Student: The target is a bacterial cupin domain-containing protein, with this sequence: MEKRNIFVHNIIESKEEVFEKIISDKNFFVERIISSGQRSAEGFWYNQEQSEWVIVLQGNAKIEFEDDVILELNVGDYVLIPPHKKHRVIETSQIEKTIWLAIHYFTDK

The starting antibody Fv is: VH: QVQLQQSGPDVVRPGVSVKISCKGSGYTSTDYLIHWVKQSHAKSLEWIGVINVDSDETKYNQKFKGKAAITVDKSSSTAYLELARLTSEDSAIYYCASGEDPETLDYWGQGTSVTVSS VL: DIVLTQSPATLSVTPGDSVSLSCRASQTIGNVLHWYQQKSHESPRLLIKYASTRVSGIPSRFSGSGSGTDFTLSINSVETEDFGMYFCQQYLISTLTFGAGTKLELK

Here is the predicted structure of the unmutated complex.
């Protein structure tokens, strides 16, 4: 067993968010997401089959849902995004990297 | 070529406040960071905090909360550090610095000396 | 806060010597460690970023190595213009911190 730290990364600079799967299994996966101030791509929306529970561990962010709901997330804030709920990240911290932990899971077999 | 120009030195009495300016130039965007760093007599460096010039988002070293206030005037591209209720322990050189990313301090101002004299 | 411990505090050398300066982090920080030089009466200058990447314009005699908790700044064949203070710095989480510095001085 090797201890790892979710805040430790070797990312110098990236135009896009960086995703790292931590755990992968047939019914769920866990990933770390690192944002370096990225804003939403024009016209892009996530629309996924699985549920997603996501928490902000560092930084801050705003998630926009297709129904014009915007959630502000600060450190410790989390949200459960149901299957097929369109969403996108419209803002992340402009003074530090934003580090997210996301758990994706399927509710039906 | 990014340049940071700071205001001149201050000699002040205990109990007052001081406001130091840092004017940035040579940036291709207004979306950049200004950090403030204190250097004391022992030559040690202490980070005070950071501000994004465009968004006004700020973050402070907890040690300096209640002592320091960081603000920006977007129209003049000038960041400010205000130090409250000065004591002799606040006598130091104060630098502003800017990075090409949030984690580095690539460009530094010339420093502003603050002397608190009773 | 992540504490950076620099050693030695002072390093006395003759021009032409090769030297190594140590910075140790109180917890792993990956490669998120940066080195600065400060000459007398000057502002600090960024030398090395992300442990080993030399900044444009910095002489090749400066190099950095290490990852995790142990980092080294090496100066091959010290020149008289290199005397001064050297600081390491990190900003991985929470609070940006500096080491206490190593003074490089003429023997």
């Amino acid at each position: 067993m090797e201890k790892r730290n979710i805040f430790v990364h070797n990312i110098i600079e990236s135009k896009e968010e960086v995703f790292e799967k931590i755990i992968s299994d047939k019914n769920f996966f866990v990933e770390r997401i690192i944002s370096s101030g990225q804003r939403s791509a024009e016209g892009f929306w996530y629309n996924q089959e699985q549920s997603e529970w996501v928490i902000v561990l560092q930084g801050n962010a705003k998630i926009e849902f297709e129904d014009d709901v915007i959630l502000e997330l600060n450190v410790g804030d989390y949200v459960l995004i149901p299957p097929h709920k369109k969403h996108r990240v419209i803002e992340t911290s402009q003074i530090e990297k934003t580090i997210w932990l996301a758990i994706h899971y399927f509710t039906d077999k | 070529q990014v340049q940071l120009q700071q205001s001149g030195p201050d000699v002040v009495r205990p109990g007052v406040s001081v406001k130091i300016s840092c004017k940035g130039s040579g940036y291709t965007s207004t979306d950049y960071l200004i950090h403030w760093v204190k250097q004391s007599h022992a030559k040690s460096l202490e980070w005070i905090g950071v501000i994004n010039v465009d968004s006004d988002e700020t973050k402070y070293n907890q040690k300096f909360k209640g002592k320091a206030a960081i603000t920006v005037d977007k129209s003049s591209s000038t960041a400010y550090l205000e130090l409250a209720r000065l004591t002799s322990e606040d006598s130091a050189i104060y630098y502003c610095a800017s990075g090409e990313d949030p984690e580095t301090l690539d460009y530094w101002g010339q420093g502003t000396s603050v002397t608190v004299s009773s | 806060d992540i504490v950076l411990t620099q050693s030695p505090a002072t390093l006395s050398v003759t021009p032409g010597d090769s030297v190594s300066l140590s910075c140790r982090a109180s917890q792993t920080i990956g490669n998120v460690l940066h080195w600065y030089q400060q000459k007398s009466h000057e502002s600090p200058r960024l030398l090395i970023k992300y442990a080993s990447t030399r900044v444009s314009g910095i002489p090749s005699r400066f190099s950095g190595s290490g990852s995790g908790t142990d980092f080294t700044l090496s100066i091959n064949s010290v020149e008289t213009e290199d005397f001064g203070m050297y600081f390491c710095q990190q900003y991985l989480i929470s609070t940006l911190t500096f080491g206490a510095g190593t003074k490089l001085e003429l023997k």

Tutor: Every structure and binding change we discuss is a computational prediction, not a measurement.

Student: Numbering sequentially along each chain, the first candidate is heavy P102M, in CDR-H3. How does it do?

Tutor: It ranks higher and becomes the working design. I label antibody residues heavy or light, so unlabelled ones are the target's. Heavy Pro102 only grazes Ile95, whereas methionine lies against Ser36 and the loop from Gln94 to Lys97. Its long, flexible side chain probably fills space that proline's compact ring cannot reach.

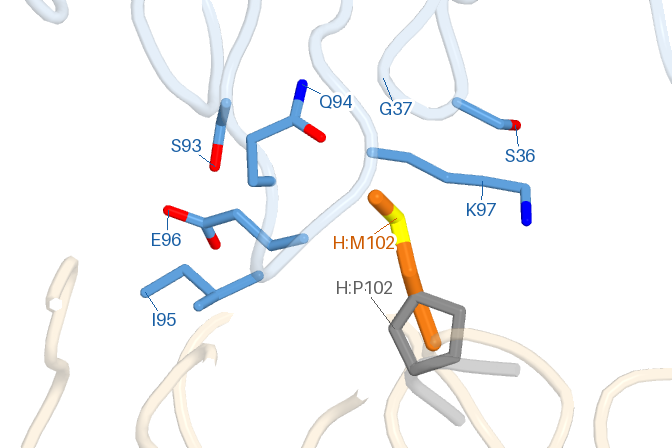
Heavy P102M beside target Ser36 and Gln94 to Lys97, with the old side chain gray, the new one orange and target residues blue. Here and below, any dashes link polar atoms that lie close in one sampled model; only those that persist from model to model count as bonds in the text.

Student: What about heavy N52S in CDR-H2, light Y50T in CDR-L2 and light I93L in CDR-L3?

Tutor: Predicted affinity rises, and all three are kept. Heavy Ser52 gives up asparagine's hydrogen bond to the Gln94 backbone, while light Leu93 preserves the packing against Phe7. Light Thr50 makes less contact with Ile12 than tyrosine does, but heavy Asp101 and Glu103 now reach that residue. Removing the ring may let CDR-H3 approach, though this candidate cannot separate the mutations' effects.

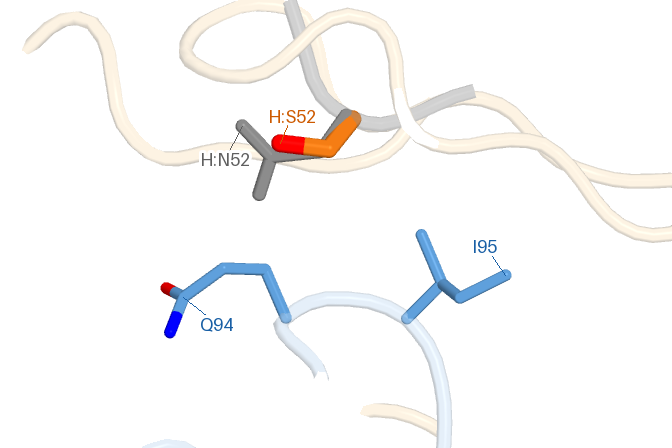
Heavy N52S with target Gln94 and Ile95.

Student: And heavy I51L, in CDR-H2?

Tutor: The ranking is about level, so the working design stays. Both isomers only brush Ile95. A few contacts elsewhere drop out, including the salt bridge from heavy Lys59 to Glu96, without a clear net cost.

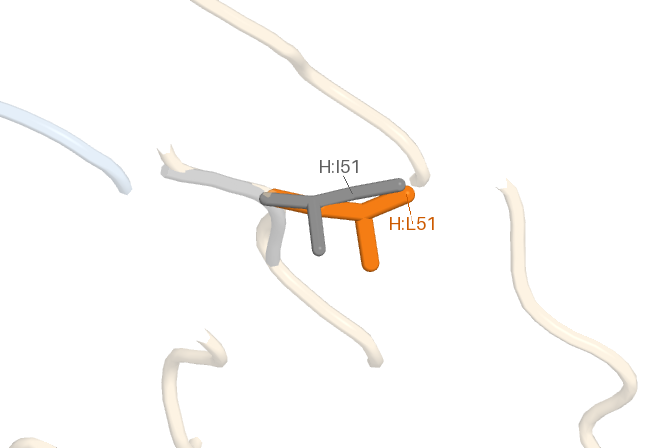
Heavy I51L, with no target residue near enough to be drawn.

Student: Suppose heavy S52N puts the asparagine back?

Tutor: Predicted affinity holds steady, and serine remains. Asparagine again rests against Gln94 and bonds to its backbone, perhaps merely trading a bond to water for one to protein. This suggests that heavy N52S contributes little to the earlier gain.

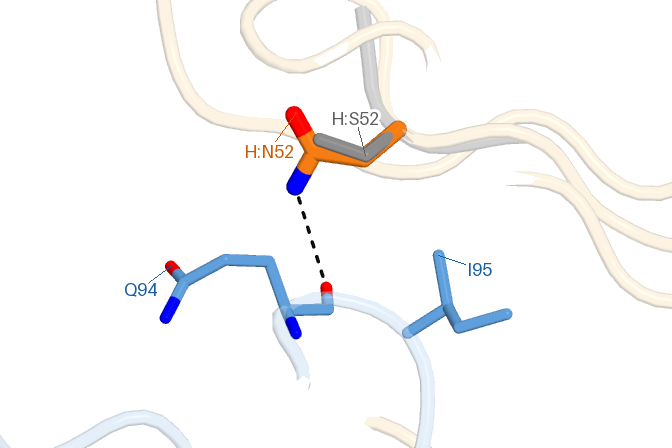
Heavy S52N with target Gln94 and Ile95.

Student: What happens with light V32I in CDR-L1 and light L92N in CDR-L3?

Tutor: The pair outperforms in silico and joins the working design. Slightly larger than valine, light Ile32 keeps the Asn10 contact and also reaches Ile12, a good hydrophobic match. Light Asn92 exchanges leucine's packing on Phe7 and Val8 for a hydrogen bond to the Phe7 backbone. Either mutation could be responsible.

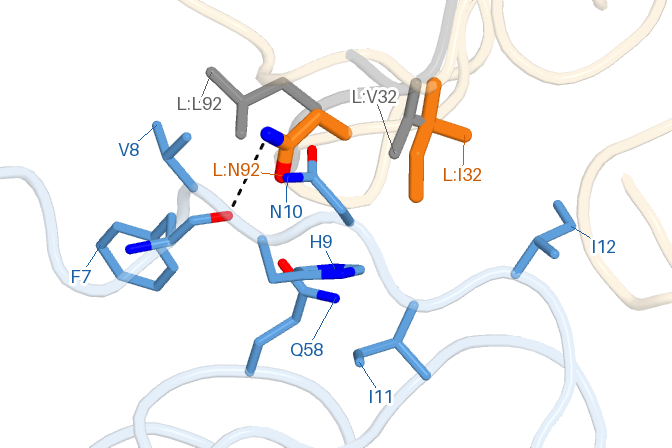
Light V32I and L92N with target Phe7 to Ile12 and Gln58.

Student: How about heavy E57I in CDR-H2, with light N31S in CDR-L1 and light S94D in CDR-L3?

Tutor: This is expected to be a much weaker binder, so we discard it. Heavy Glu57 hydrogen-bonds to Asn60, Ser93 and the Gln94 backbone, which isoleucine's side chain cannot do; it only packs against Ile95. Light Ser31 keeps the backbone bond to Asn10 but loses the packing. Light Asp94 loses serine's bond to Glu96, plausibly because the acids repel. Any of these could contribute.

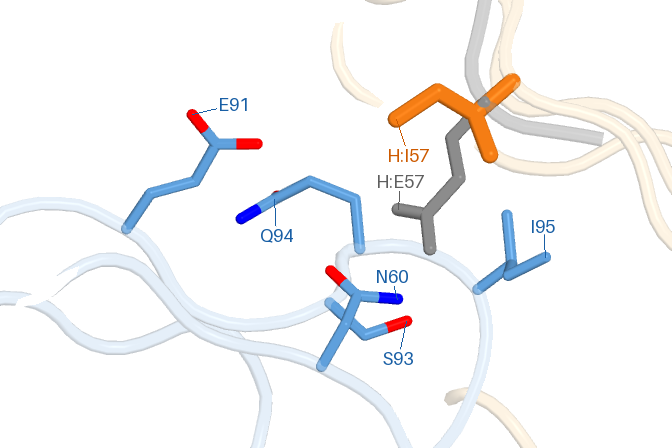
Heavy E57I with target Asn60, Ser93, Gln94 and Ile95.

Student: Next is heavy S55L in CDR-H2, with light H34L in CDR-L1.

Tutor: It ranks about the same and is not adopted. Heavy Leu55 settles against Glu91 and Gln94, where serine only skims Gln94, but those polar partners probably offer leucine little reward. Light Leu34 loses histidine's faint touch on Ile12, and light Asn92 loses its bond to Phe7. Small gains and losses may cancel.

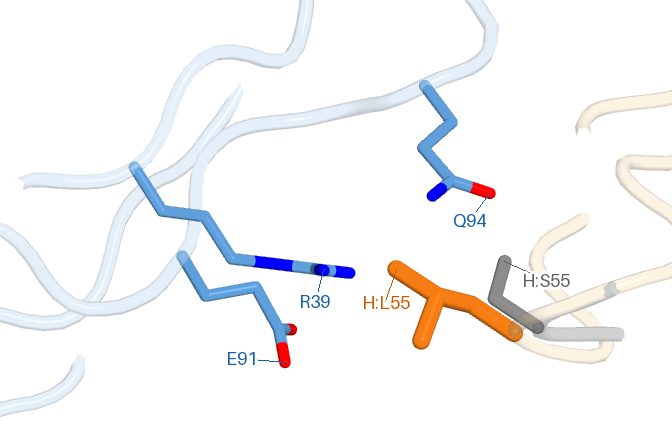
Heavy S55L with target Arg39, Glu91 and Gln94.

Student: What do heavy L33Y in CDR-H1 and light N31G do?

Tutor: Predicted affinity falls sharply, and neither is kept. Heavy Tyr33 retains leucine's contact with Ile95 and adds a hydrogen bond to the Gln94 backbone. Light Gly31 still bonds to Asn10 through its backbone but has no side chain to pack there. The contacts do not explain so large a drop, though a crowded ring or a looser loop might.

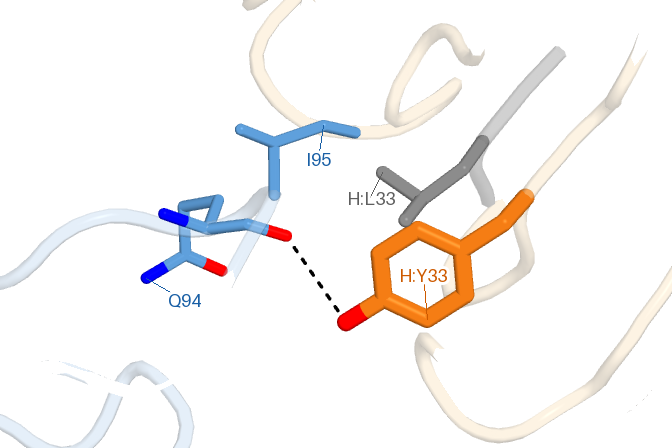
Heavy L33Y with target Gln94 and Ile95.

Student: And restoring tyrosine with light T50Y?

Tutor: That ranks lower, so threonine stays. Both side chains touch Ile12 in this setting, but with tyrosine, heavy Asp101, heavy Glu103 and light Ile32 all lose their packing against it. As this mutation stands alone, it supports the idea that a small residue here lets its neighbours gather around Ile12.

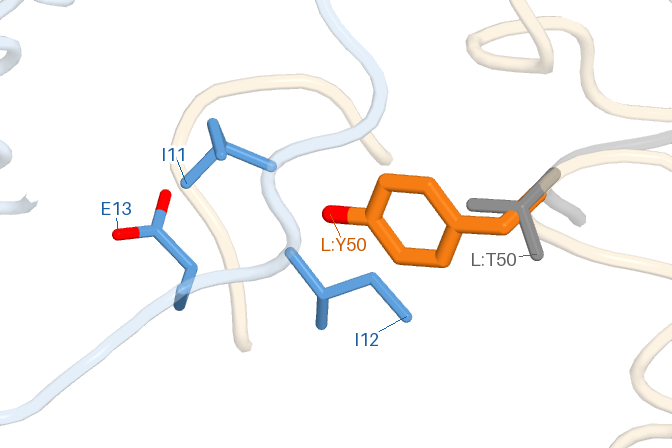
Light T50Y with target Ile11, Ile12 and Glu13.

Student: What if we combine light N31K, N92D and S94V?

Tutor: By the model, that candidate is far less likely to bind, and it is dropped. Light Lys31 keeps asparagine's contacts with Asn10. However, light Asp92 loses the bond to Phe7, and light Val94 lacks the hydroxyl that bonds to Glu96. Light Tyr91 also releases the Ile95 backbone. The combination seems to loosen CDR-L3's hold on the target.

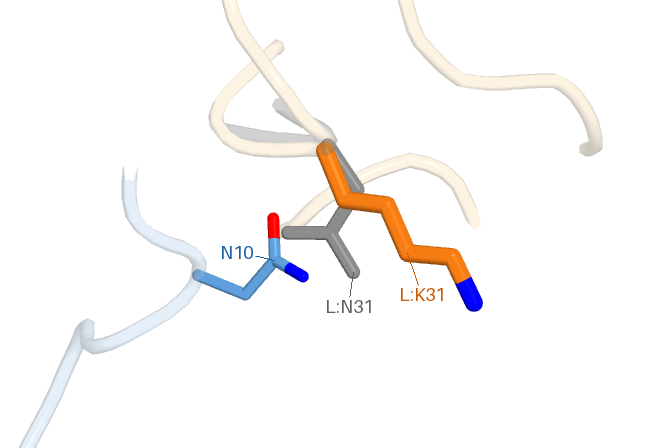
Light N31K with target Asn10.

Student: How do heavy L33Y, I51F and D101L fare, one in each heavy CDR?

Tutor: They rank much lower and are set aside. No reliable pose emerges, so I can only describe the old contacts: heavy Leu33 against Ile95, heavy Ile51 at its fringe, and heavy Asp101 against Ile12. Removing that aspartate's charge near Glu13 sounds helpful, but any benefit is hidden, perhaps by the added aromatic bulk.

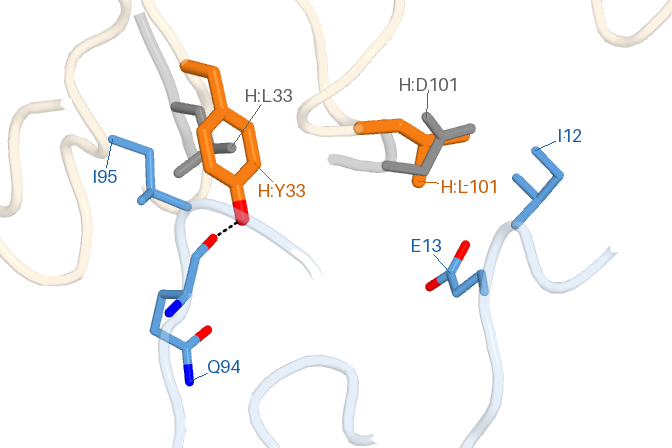
Heavy L33Y and D101L with target Ile12, Glu13, Gln94 and Ile95.

Student: What about heavy E57L and K59I in CDR-H2, plus light T28F in CDR-L1?

Tutor: This underperforms badly in silico, so nothing carries forward. The pose is too uncertain to read new contacts. The mutations remove heavy Glu57's hydrogen-bonding group, replace heavy Lys59, which lies along Ile95 and Glu96, and enlarge light Thr28 at the edge of Val8. Both candidates lacking heavy Glu57 do poorly, which suggests its bonds matter, though neither isolates it.

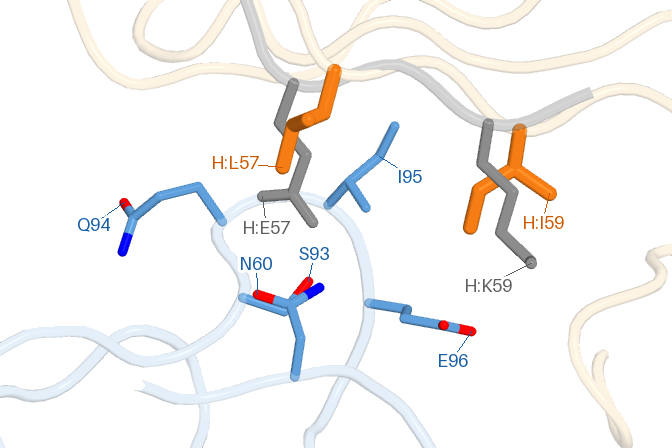
Heavy E57L and K59I with target Asn60 and Ser93 to Glu96.

Student: And light N92M alone?

Tutor: Predicted affinity is essentially unchanged, and asparagine stays. Methionine swaps the Phe7 backbone bond for packing against Phe7 and Val8, much as the original leucine does. Either kind of contact seems to serve, hinting that light V32I matters more in the earlier pair.

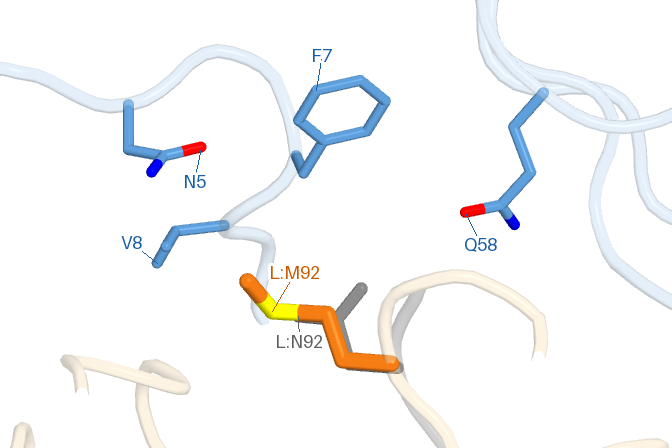
Light N92M with target Asn5, Phe7, Val8 and Gln58.

Student: How does heavy S52Y do alongside light L93N?

Tutor: We expect a far weaker binder and keep the working design. Heavy Tyr52 presses against Gln94, which serine only brushes, while light Asn93 leaves Phe7 and just grazes Gln58. Losing leucine's hydrophobic cover on that ring is a plausible cost, but tyrosine's bulk could also hurt.

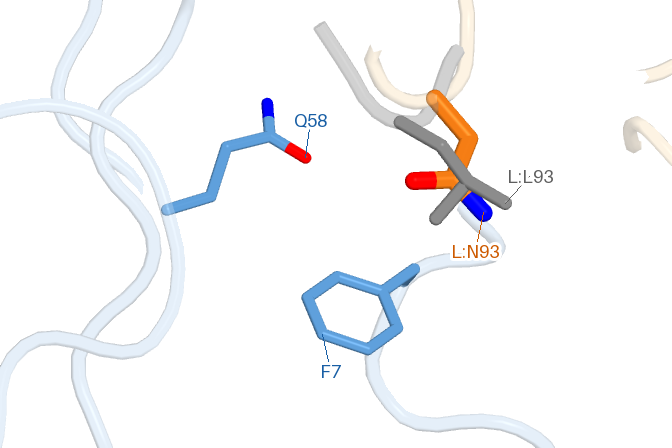
Light L93N with target Phe7 and Gln58.

Student: Now take light G30S in CDR-L1, with light Y91A and S94L in CDR-L3.

Tutor: Predicted affinity falls, so these are left behind. Light Ser30, like glycine, only skims Val8 to Asn10. Light Ala91 loses tyrosine's bond to the Ile95 backbone, and light Leu94 trades serine's bond to Glu96 for a faint touch on Gln58. Light Asn31's backbone bond to Asn10 also disappears. The lost hydrogen bonds probably account for the decline together.

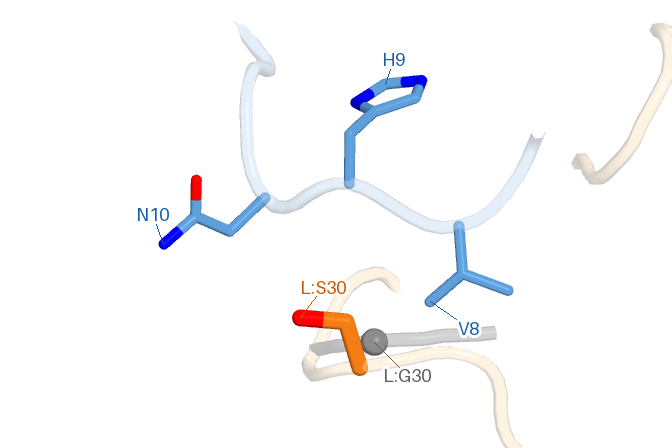
Light G30S with target Val8, His9 and Asn10.

Student: What does light I32W do?

Tutor: It ranks far lower, and isoleucine is retained. Isoleucine touches Asn10 and Ile12, while tryptophan spreads across His9 to Ile12, reaches Lys97 and hydrogen-bonds to His9. Meanwhile, heavy Glu103 loses Ile12 and light Asn92 loses its Phe7 bond. The ring may be too large, making its own contacts at its neighbours' expense.

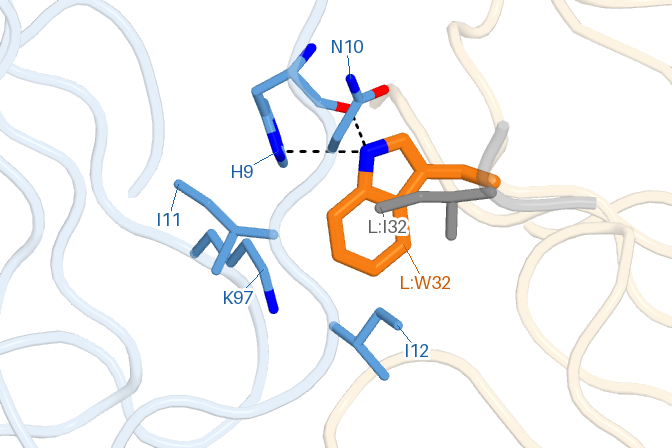
Light I32W with target His9 to Ile12 and Lys97.

Student: And heavy E103L in CDR-H3, with light G30M and N92R?

Tutor: The model makes this much less likely to bind, so it is rejected. The antibody adopts a different pose. Heavy Leu103 meets Val8, abandoning glutamate's Ile12 contact and Lys97 salt bridge. Light Met30 moves to Phe7 and Gln58, and light Arg92 exchanges the Phe7 bond for contact with Gln58 and a salt bridge to Glu96. These new contacts seem a poor substitute for the original arrangement.

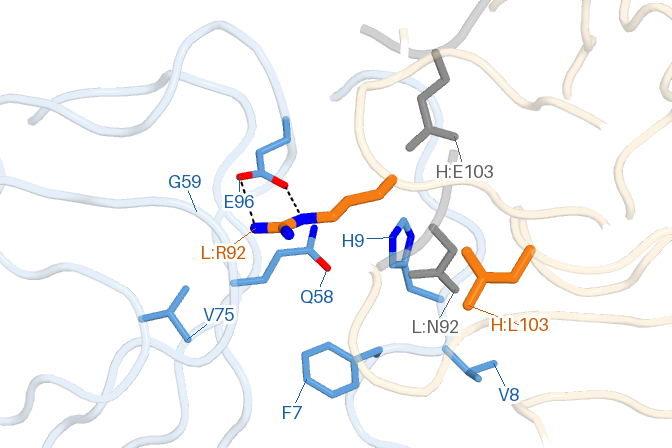
Light N92R and heavy E103L with target Phe7, Val8, Gln58 and Glu96.

Student: Which design is best overall, and what does this target want?

Tutor: The working design, carrying heavy N52S and P102M with light V32I, Y50T, L92N and I93L. It ranks far above the start, with a confidently predicted interface. Its sequence is: VH: QVQLQQSGPDVVRPGVSVKISCKGSGYTSTDYLIHWVKQSHAKSLEWIGVISVDSDETKYNQKFKGKAAITVDKSSSTAYLELARLTSEDSAIYYCASGEDMETLDYWGQGTSVTVSS VL: DIVLTQSPATLSVTPGDSVSLSCRASQTIGNILHWYQQKSHESPRLLIKTASTRVSGIPSRFSGSGSGTDFTLSINSVETEDFGMYFCQQYNLSTLTFGAGTKLELK

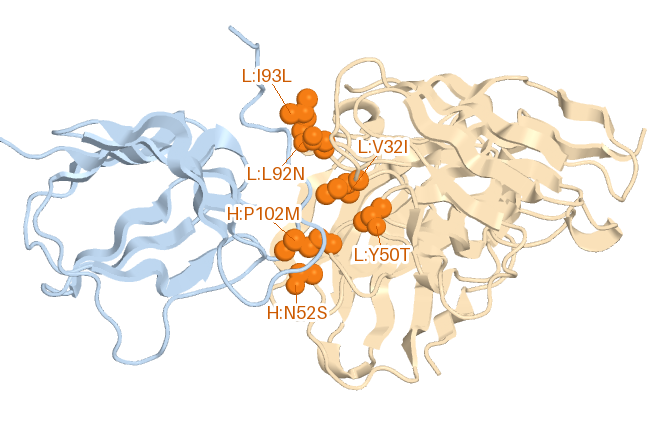
The final complex, with the target pale blue, the binder pale orange and side chains that differ from the start as orange spheres.

Tutor: The predictions favor a grip on two target stretches, Phe7 to Ile12 and Ser93 to Lys97. Single mutations give the clearest evidence: a long, flexible methionine at heavy 102, a small threonine at light 50, and isoleucine over tryptophan at light 32, the last two leaving room for shared packing around Ile12.

With less certainty, they favor aliphatic residues at heavy 33 and 50 against Ile95, and at light 93 against Phe7. They also favor keeping polar partners: heavy Glu57 for Asn60, Ser93 and Gln94, heavy Glu103 for Lys97, light Asn31 for Asn10, light Tyr91 for the Ile95 backbone and light Ser94 for Glu96. Heavy 52 accepts serine or asparagine, and light 92 asparagine or methionine.

What the predictions disfavor is trading those polar partners for hydrophobic side chains, or adding large rings that gain contacts while displacing their neighbours.